# Nanobody mutations against an alphaproteobacterial Hpt domain

The nanobody covered a mostly helical surface of an Hpt domain-containing protein from Alphaproteobacteria, where aliphatic side chains lay among acidic and basic ones. All structures and outcomes here reflect what a structure prediction model made of the interface, and none was measured in a laboratory.

Target sequence, possibly one domain of the protein: METKAKLRITIDKDLEDIVPGYLENREKDVILLPQAIRENNFDSLKMIGHRMKGSGAGYGFQQISDIGNSIEQAAAIQDLATIRDCLDQLIDYLGKIEVVYE

Starting nanobody (VHH): QVQLQESGGGLVQPGGSLRLSCAASGDDFRIPIMGWYRQAPGHQRELVAVKGLVHLQKYTESVKGRFTISRDNARKMVYLQMNSLKPEDTAVYYCNAEQLEFTDTSFEPKDYWGQGTQVTVSS

Modelled complex:
Amino acid sequence: METKAKLRITIDKDLEDIVPGYLENREKDVILLPQAIRENNFDSLKMIGHRMKGSGAGYGFQQISDIGNSIEQAAAIQDLATIRDCLDQLIDYLGKIEVVYE
Amino acid sequence: QVQLQESGGGLVQPGGSLRLSCAASGDDFRIPIMGWYRQAPGHQRELVAVKGLVHLQKYTESVKGRFTISRDNARKMVYLQMNSLKPEDTAVYYCNAEQLEFTDTSFEPKDYWGQGTQVTVSS
């Protein structure tokens, strides 16, 4: 079995009831982004990027905010290549995080 | 490319349990959606359960409360724990992965399927 790096994220235990739903919604963004890319739907891409940017850091997921900002900026200039890279980064991040409540 | 291999099927009595495993091999396993489908003789293939990268999951109504999907991204495994099995659960169970495949201008979803594993619940 190949060893993979995990990204441990420690979050305030008071957020334990909220964070799983927040992350589920980001997984839905992973589903929505390819559809918006295929349709060249830059308005949807901006909206998805904006909500990721505005929410990630508050829950302890700074990298989600960073990716969201990049998506929003790339959508504003119709830079699909950057948006595709951001989607890969989001998939990689979500696939390796391990949330710990303390 | 992703290859999927199911295991864990078999014959079980009503009320019994089985655990299906799906091993993924190939490129990066960080596939957004993995799942289980089933097909009984004379029926169309139907969704049983899907699992996202973290918490996202969905079950068909007839298996809620009895089946549990789980996923181990590091080991490239997806599991289906099947409890309280009924004769109606008899089917070939298929592992499925939806991977995003890069093209010149877009991502395209591409589905990968295992060969299936038979689950038979004796009546």

Numbering is sequential along each chain and follows no antibody scheme. At the start, the binder's CDR2 residues Leu53 to Leu56 offered backbone hydrogen bonds to target Glu27, and Leu53 and Val54 rested on target Leu94. CDR3 lay across target Pro34, Arg38, Arg84 and Leu87, while CDR1 reached target Val30 and Asp92. Each variant was made from, and compared with, the best design so far, called the incumbent. All mutations were in the binder.

## 1. p.His55Ser/p.Glu108Ile

The pair p.His55Ser/p.Glu108Ile was predicted to strengthen binding and became the incumbent. In CDR2, His55 had rested on target Pro20 and Leu23. The smaller serine kept the backbone bond to target Glu27, lay against Pro20 and Glu24, and hydrogen-bonded to the Pro20 backbone. Position 108 in CDR3 made no steady contact before or after, although neighbouring Phe107 gained a backbone bond to target Arg38. Neither mutation was tested alone, so the credit could not be divided.

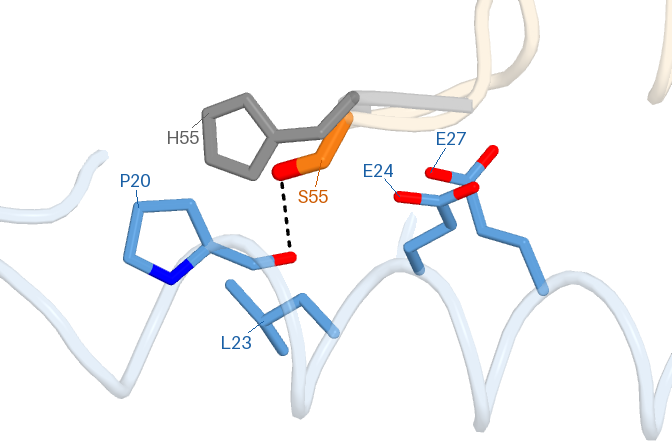
The p.His55Ser site with target Pro20, Leu23, Glu24 and Glu27; close-ups show the old side chain in gray, the new in orange and target residues in blue. Only one of the repeated predictions is pictured each time, with dashes for its possible hydrogen bonds; some don't hold up in repeat predictions, and the text doesn't count them.

## 2. p.Phe107Gly

Computed binding went down with p.Phe107Gly. Glycine preserved this CDR3 position's backbone bond to target Arg38 but had no side chain to cover target Leu87. Binder Asp104 also lost its backbone bond to target Arg84. The ring probably both buried a hydrophobic patch and steadied the loop.

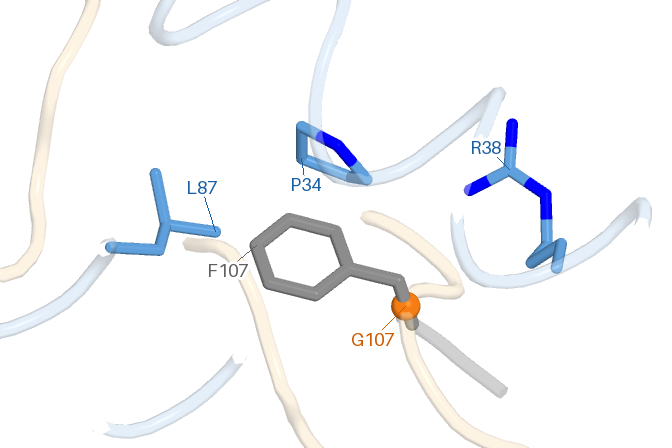
The p.Phe107Gly site with target Pro34, Arg38 and Leu87.

## 3. p.Arg30Gln/p.Leu56Tyr

The p.Arg30Gln/p.Leu56Tyr variant came out behind in the prediction. Arg30 in CDR1 had formed a salt bridge with target Asp88 and leaned on Ile91, whereas neutral glutamine touched target Gly95 instead. Tyr56 in CDR2 reproduced leucine's contacts with target Glu24 and Glu27. The lost charge pair was a plausible cause, but the tyrosine could not be ruled out.

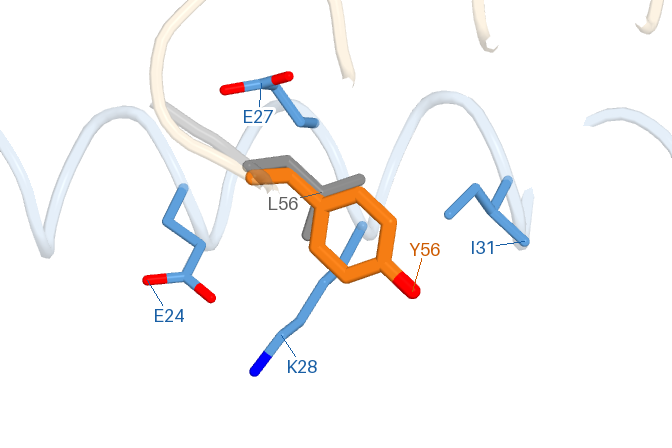
The p.Leu56Tyr site with target Glu24, Glu27, Lys28 and Ile31.

## 4. p.Arg30Val

Predicted affinity was lower for p.Arg30Val. Valine still touched target Ile91 but could not pair with Asp88, and the binder's framework residue Asn73 lost its hydrogen bond to the backbone of target Gly95. This single mutation suggested that hydrophobic contact could not replace arginine's reach and charge.

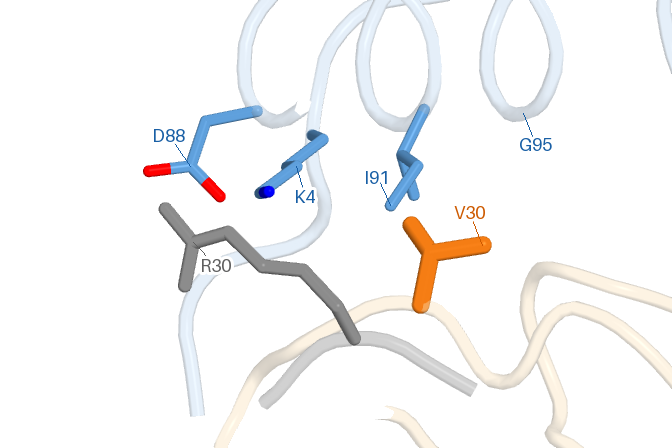
The p.Arg30Val site with target Lys4, Asp88, Ile91 and Gly95.

## 5. p.Leu53Ile

The mutation p.Leu53Ile was predicted to weaken binding. Like leucine, isoleucine lay on target Ile91, Leu94 and Gly95 and bonded through its backbone to Glu27. The losses were nearby: binder Ser55 gave up its bond to target Pro20, binder Leu56 left target Glu24, and binder Pro32 left target Val30. Branching closer to the backbone may have nudged CDR2 out of place.

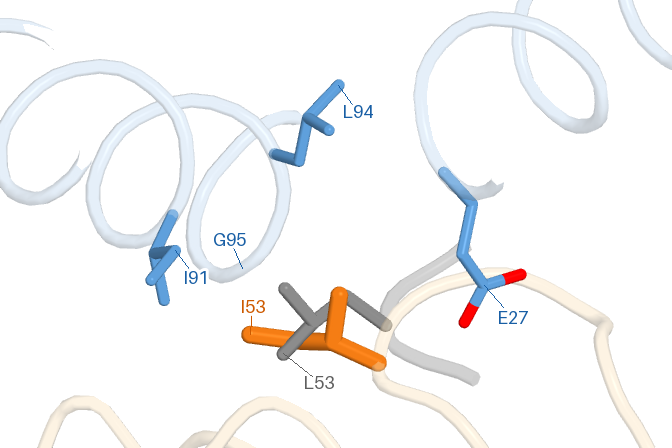
The p.Leu53Ile site with target Glu27, Ile91, Leu94 and Gly95.

## 6. p.Phe102Tyr

With p.Phe102Tyr, computed binding stayed about level, and the incumbent was retained. The CDR3 ring moved its contact from target Asp88 to Arg84, while binder Asp104 lost its backbone bond to that arginine. The added hydroxyl found no hydrogen-bond partner on the target and seemed merely tolerated.

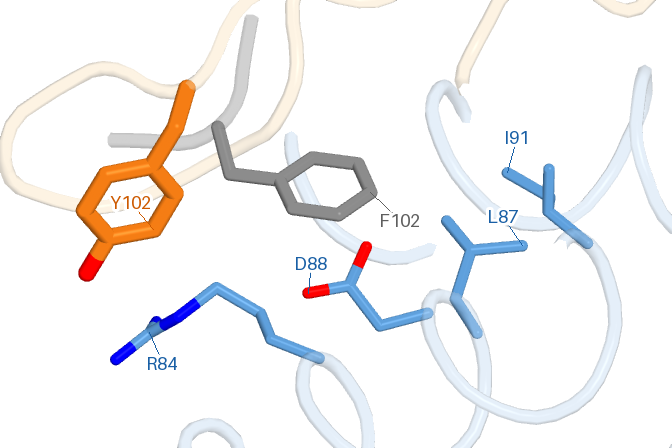
The p.Phe102Tyr site with target Arg84, Leu87, Asp88 and Ile91.

## 7. p.Phe107Tyr

Computed binding went up with p.Phe107Tyr, which joined the incumbent. Tyrosine kept phenylalanine's contact with target Leu87 and its backbone bond to Arg38. It also reached target Arg84 and Asp88 and hydrogen-bonded to the latter. A hydroxyl-tipped ring apparently suited a hydrophobic patch bordered by a carboxylate, enough to outweigh the loss of binder Asp104's bond to Arg84.

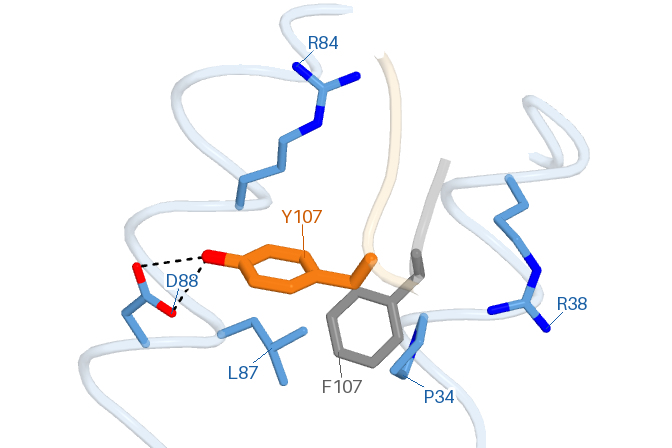
The p.Phe107Tyr site with target Pro34, Arg38, Arg84, Leu87 and Asp88.

## 8. p.Ser106Leu

The p.Ser106Leu variant fell far behind in the prediction. Ser106 in CDR3 had sat against target Arg38, but leucine found no steady partner. Next door, binder Tyr107 picked up target Pro34 while losing Arg84 and its hydrogen bond to Asp88. The larger side chain probably disturbed how the loop presented that tyrosine.

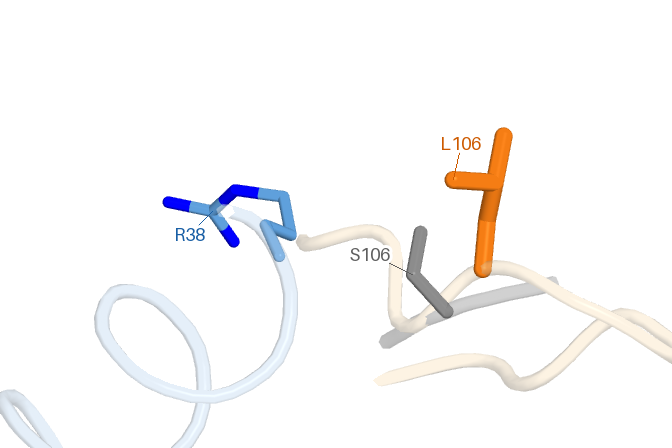
The p.Ser106Leu site with target Arg38.

## 9. p.Gln99Lys

Predicted affinity was essentially unchanged by p.Gln99Lys, and the mutation was not kept. Neither residue at this CDR3 position touched the target consistently, so the new positive charge presumably had nothing to act on.

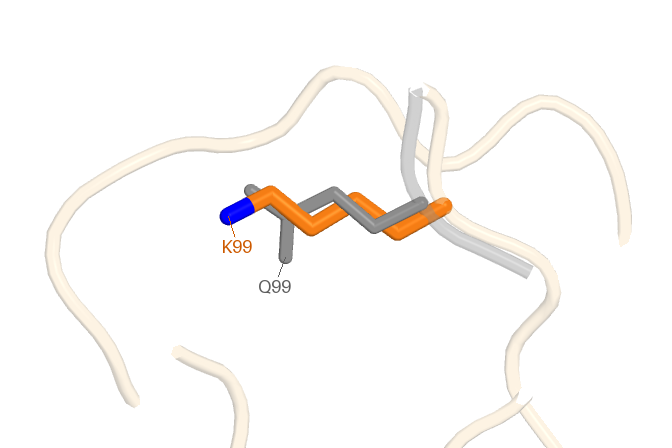
The p.Gln99Lys site, with no target residue near enough to draw.

## 10. p.Gly52Ser

The mutation p.Gly52Ser was predicted to weaken binding sharply. Gly52 had only grazed target Glu27, yet with serine the binder could not be placed reliably. Glycine directly preceded the CDR2 stretch that gripped Glu27, and may have supplied clearance or a backbone conformation that serine could not.

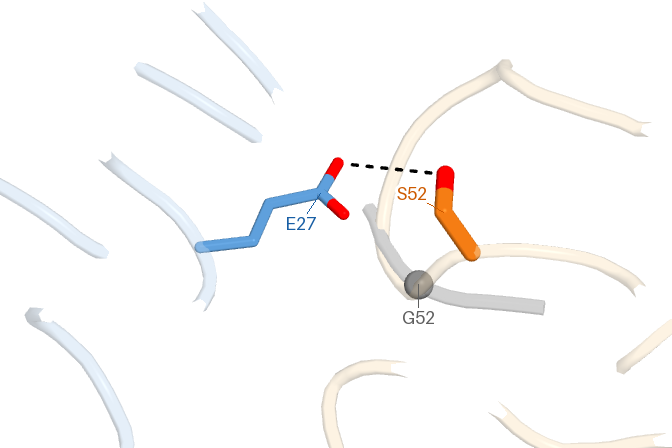
The p.Gly52Ser site with target Glu27.

## 11. p.Leu53Pro

Computed binding dropped steeply with p.Leu53Pro. The binder took a different pose, with proline against target Glu27, Val30 and Ile31 and away from Ile91, Leu94 and Gly95. Proline lacks an amide hydrogen and restricts the backbone, which could explain why leucine's bond to Glu27 disappeared.

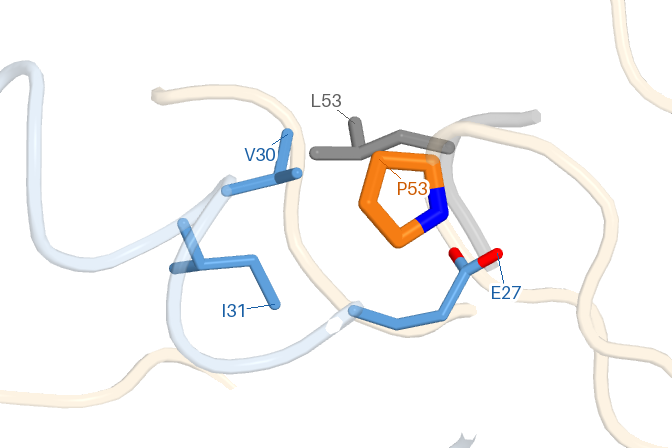
The p.Leu53Pro site with target Glu27, Val30 and Ile31, the old binder superposed on the new pose.

## 12. p.Leu100Ile

Predicted affinity was much lower for p.Leu100Ile. Both isomers touched target Pro34, but the rest of CDR3 rearranged. Binder Phe102 gained target Ile37 and Leu87, while binder Tyr107 shifted onto Pro34 and lost Arg84, Leu87 and the Asp88 hydrogen bond. Leucine's shape thus seemed to matter for positioning its neighbours.

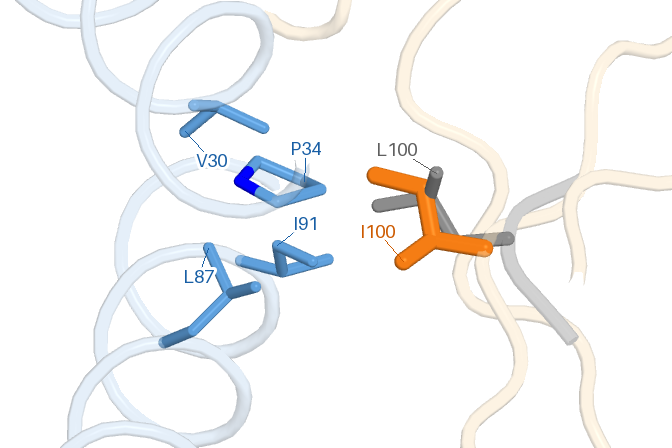
The p.Leu100Ile site with target Val30, Pro34, Leu87 and Ile91.

## 13. p.Val54Asp/p.Ser55Thr

The pair p.Val54Asp/p.Ser55Thr came out far behind in the prediction. Val54 had nestled among target Leu23, Glu27, Leu94 and Ile97, Ser55 had bonded to target Pro20, and both had backbone bonds to Glu27. The variant had no dependable pose. A carboxylate in a hydrophobic pocket beside a glutamate would likely be costly, although threonine's share remained unknown.

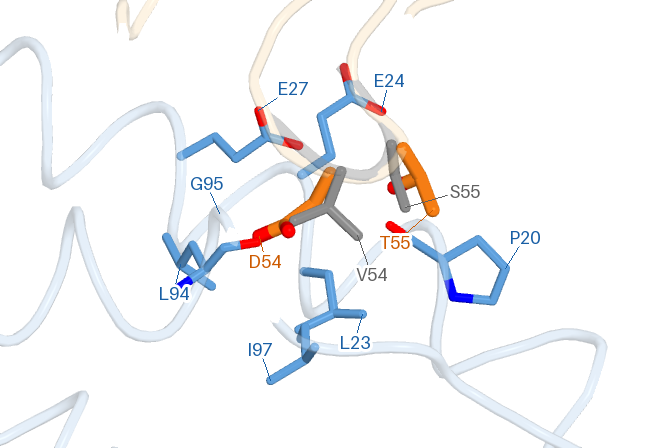
The p.Val54Asp/p.Ser55Thr variant laid onto the earlier pose, with target Pro20, Leu23, Glu24, Glu27, Leu94, Gly95 and Ile97.

## 14. p.Arg30His

With p.Arg30His, computed binding declined. Histidine, shorter and usually neutral, abandoned the salt bridge with target Asp88 for contacts with Lys4, Asp92 and Gly95. Binder Ile33 also left target Ile31. Like glutamine and valine, histidine appeared unable to make up for the charge pair.

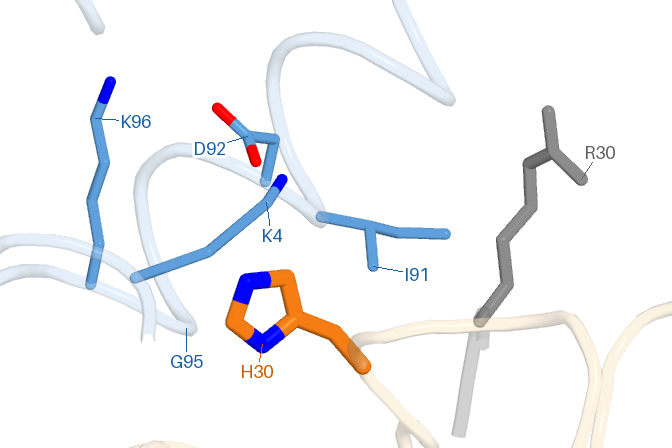
The p.Arg30His site with target Lys4, Ile91, Asp92, Gly95 and Lys96, the old binder superposed on the new pose.

## 15. p.Ser106Thr

The mutation p.Ser106Thr was predicted to weaken binding greatly. Threonine still met target Arg38, but in CDR1, Arg30 lost its salt bridge to target Asp88 and Ile33 lost target Ile31. The local contacts did not explain so large an effect. Together with the leucine result, it suggested little tolerance for anything bigger than serine.

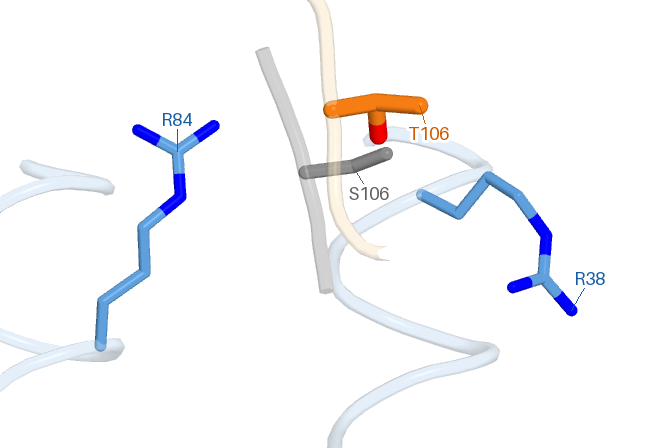
The p.Ser106Thr site with target Arg38 and Arg84.

## 16. p.Leu53Phe

Predicted affinity was far lower with p.Leu53Phe. Leucine had fitted against target Ile91, Leu94 and Gly95, whereas the aromatic variant settled into no convincing pose. After isoleucine and proline, this implied that the site selected for leucine's shape as well as its hydrophobicity.

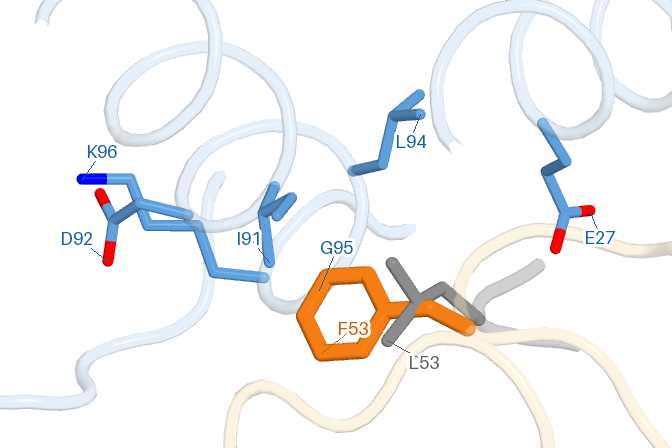
The p.Leu53Phe variant laid onto the earlier pose, with target Glu27, Ile91, Asp92, Leu94, Gly95 and Lys96.

## 17. p.Val54Ile

Computed binding went down heavily with p.Val54Ile. Isoleucine is only a methylene larger than valine, yet the binder's placement became uncertain. The pocket formed by target Leu23, Glu27, Leu94 and Ile97 may already have been full, leaving no way to add bulk without straining the backbone bonds to Glu27.

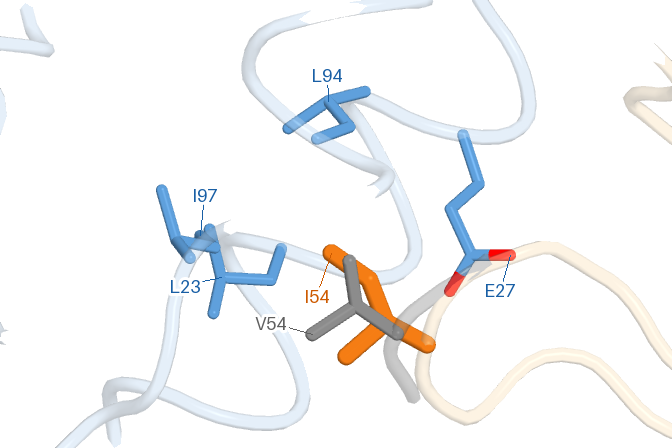
The p.Val54Ile site with target Leu23, Glu27, Leu94 and Ile97.

## 18. p.Phe102Ile/p.Thr105Lys

The p.Phe102Ile/p.Thr105Lys variant trailed by a wide margin in the prediction. Phe102 had rested on target Arg84, and Thr105 had bonded to it through the backbone. Isoleucine only brushed target Arg84 and Asp88, lysine made no steady contact, and binder Tyr107 lost its hydrogen bond to Asp88. Removing the ring or bringing a positive charge near the arginine could each have contributed.

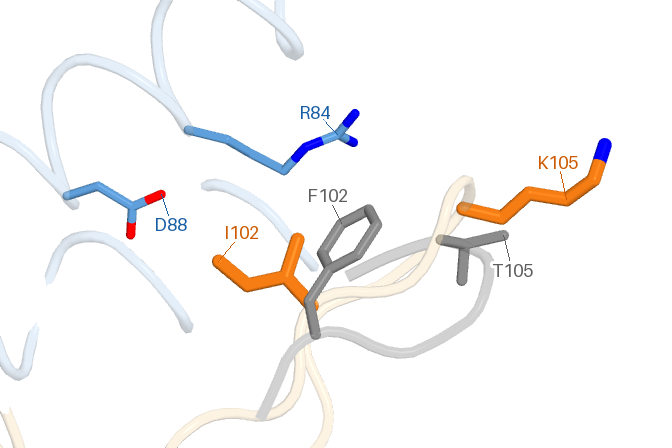
The p.Phe102Ile/p.Thr105Lys sites with target Arg84 and Asp88.

## 19. p.Glu98Leu

The p.Glu98Leu variant came out ahead in the prediction and became the incumbent. Glu98 in CDR3 had made no steady contact, and leucine only skimmed target Ile31. Binder Pro32 also gained Ile31, binder Ile108 reached target Arg38, and binder Tyr107 traded target Arg84 for Pro34 while keeping its Asp88 bond. Removing a charge near hydrophobic Ile31 may have let the loops settle closer.

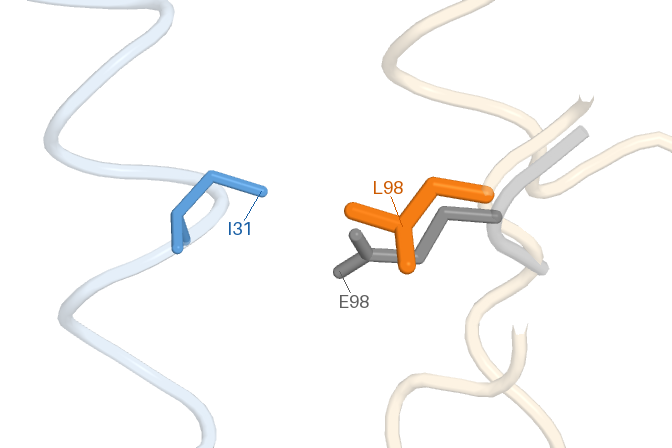
The p.Glu98Leu site with target Ile31.

## The best design

The last incumbent, p.His55Ser/p.Glu98Leu/p.Phe107Tyr/p.Glu108Ile, was the best overall. It was predicted to bind far better than the starting nanobody, with a confidently modelled interface.

Final sequence: QVQLQESGGGLVQPGGSLRLSCAASGDDFRIPIMGWYRQAPGHQRELVAVKGLVSLQKYTESVKGRFTISRDNARKMVYLQMNSLKPEDTAVYYCNALQLEFTDTSYIPKDYWGQGTQVTVSS

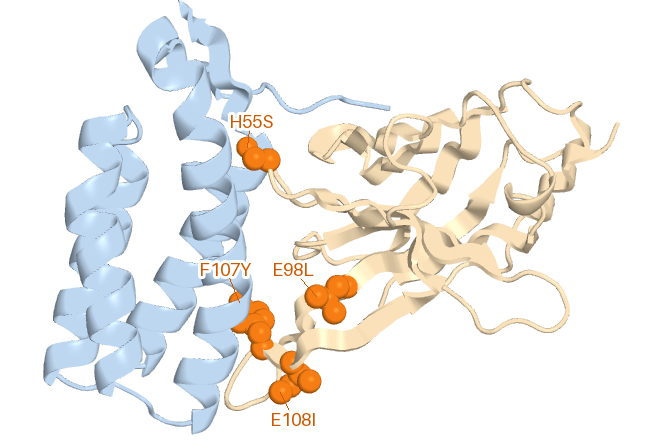
The final complex, with the target in pale blue, the binder in pale orange and side chains that differ from the start as orange spheres.

## What the predictions favored

In CDR2, the predictions favored an exact fit around target Glu27, which received backbone bonds from binder positions 53 to 56. That meant glycine at 52, leucine at 53 over target Ile91, Leu94 and Gly95, and valine at 54 against target Leu94 and Ile97. In CDR1, they favored arginine at 30, long and charged enough to pair with target Asp88.

In CDR3, they favored tyrosine at 107, covering target Leu87 and hydrogen-bonding to Asp88, supported by leucine at 100 and a small serine at 106. Either phenylalanine or tyrosine served at 102 beside target Arg84, and leucine was preferred to glutamate at 98. Serine at 55 and isoleucine at 108 were supported only as a pair.

The changes to avoid were added bulk at binder positions 52, 53, 54 and 106, proline at 53, isoleucine in place of leucine at 53 or 100, and loss of the charge at 30 or the ring at 107.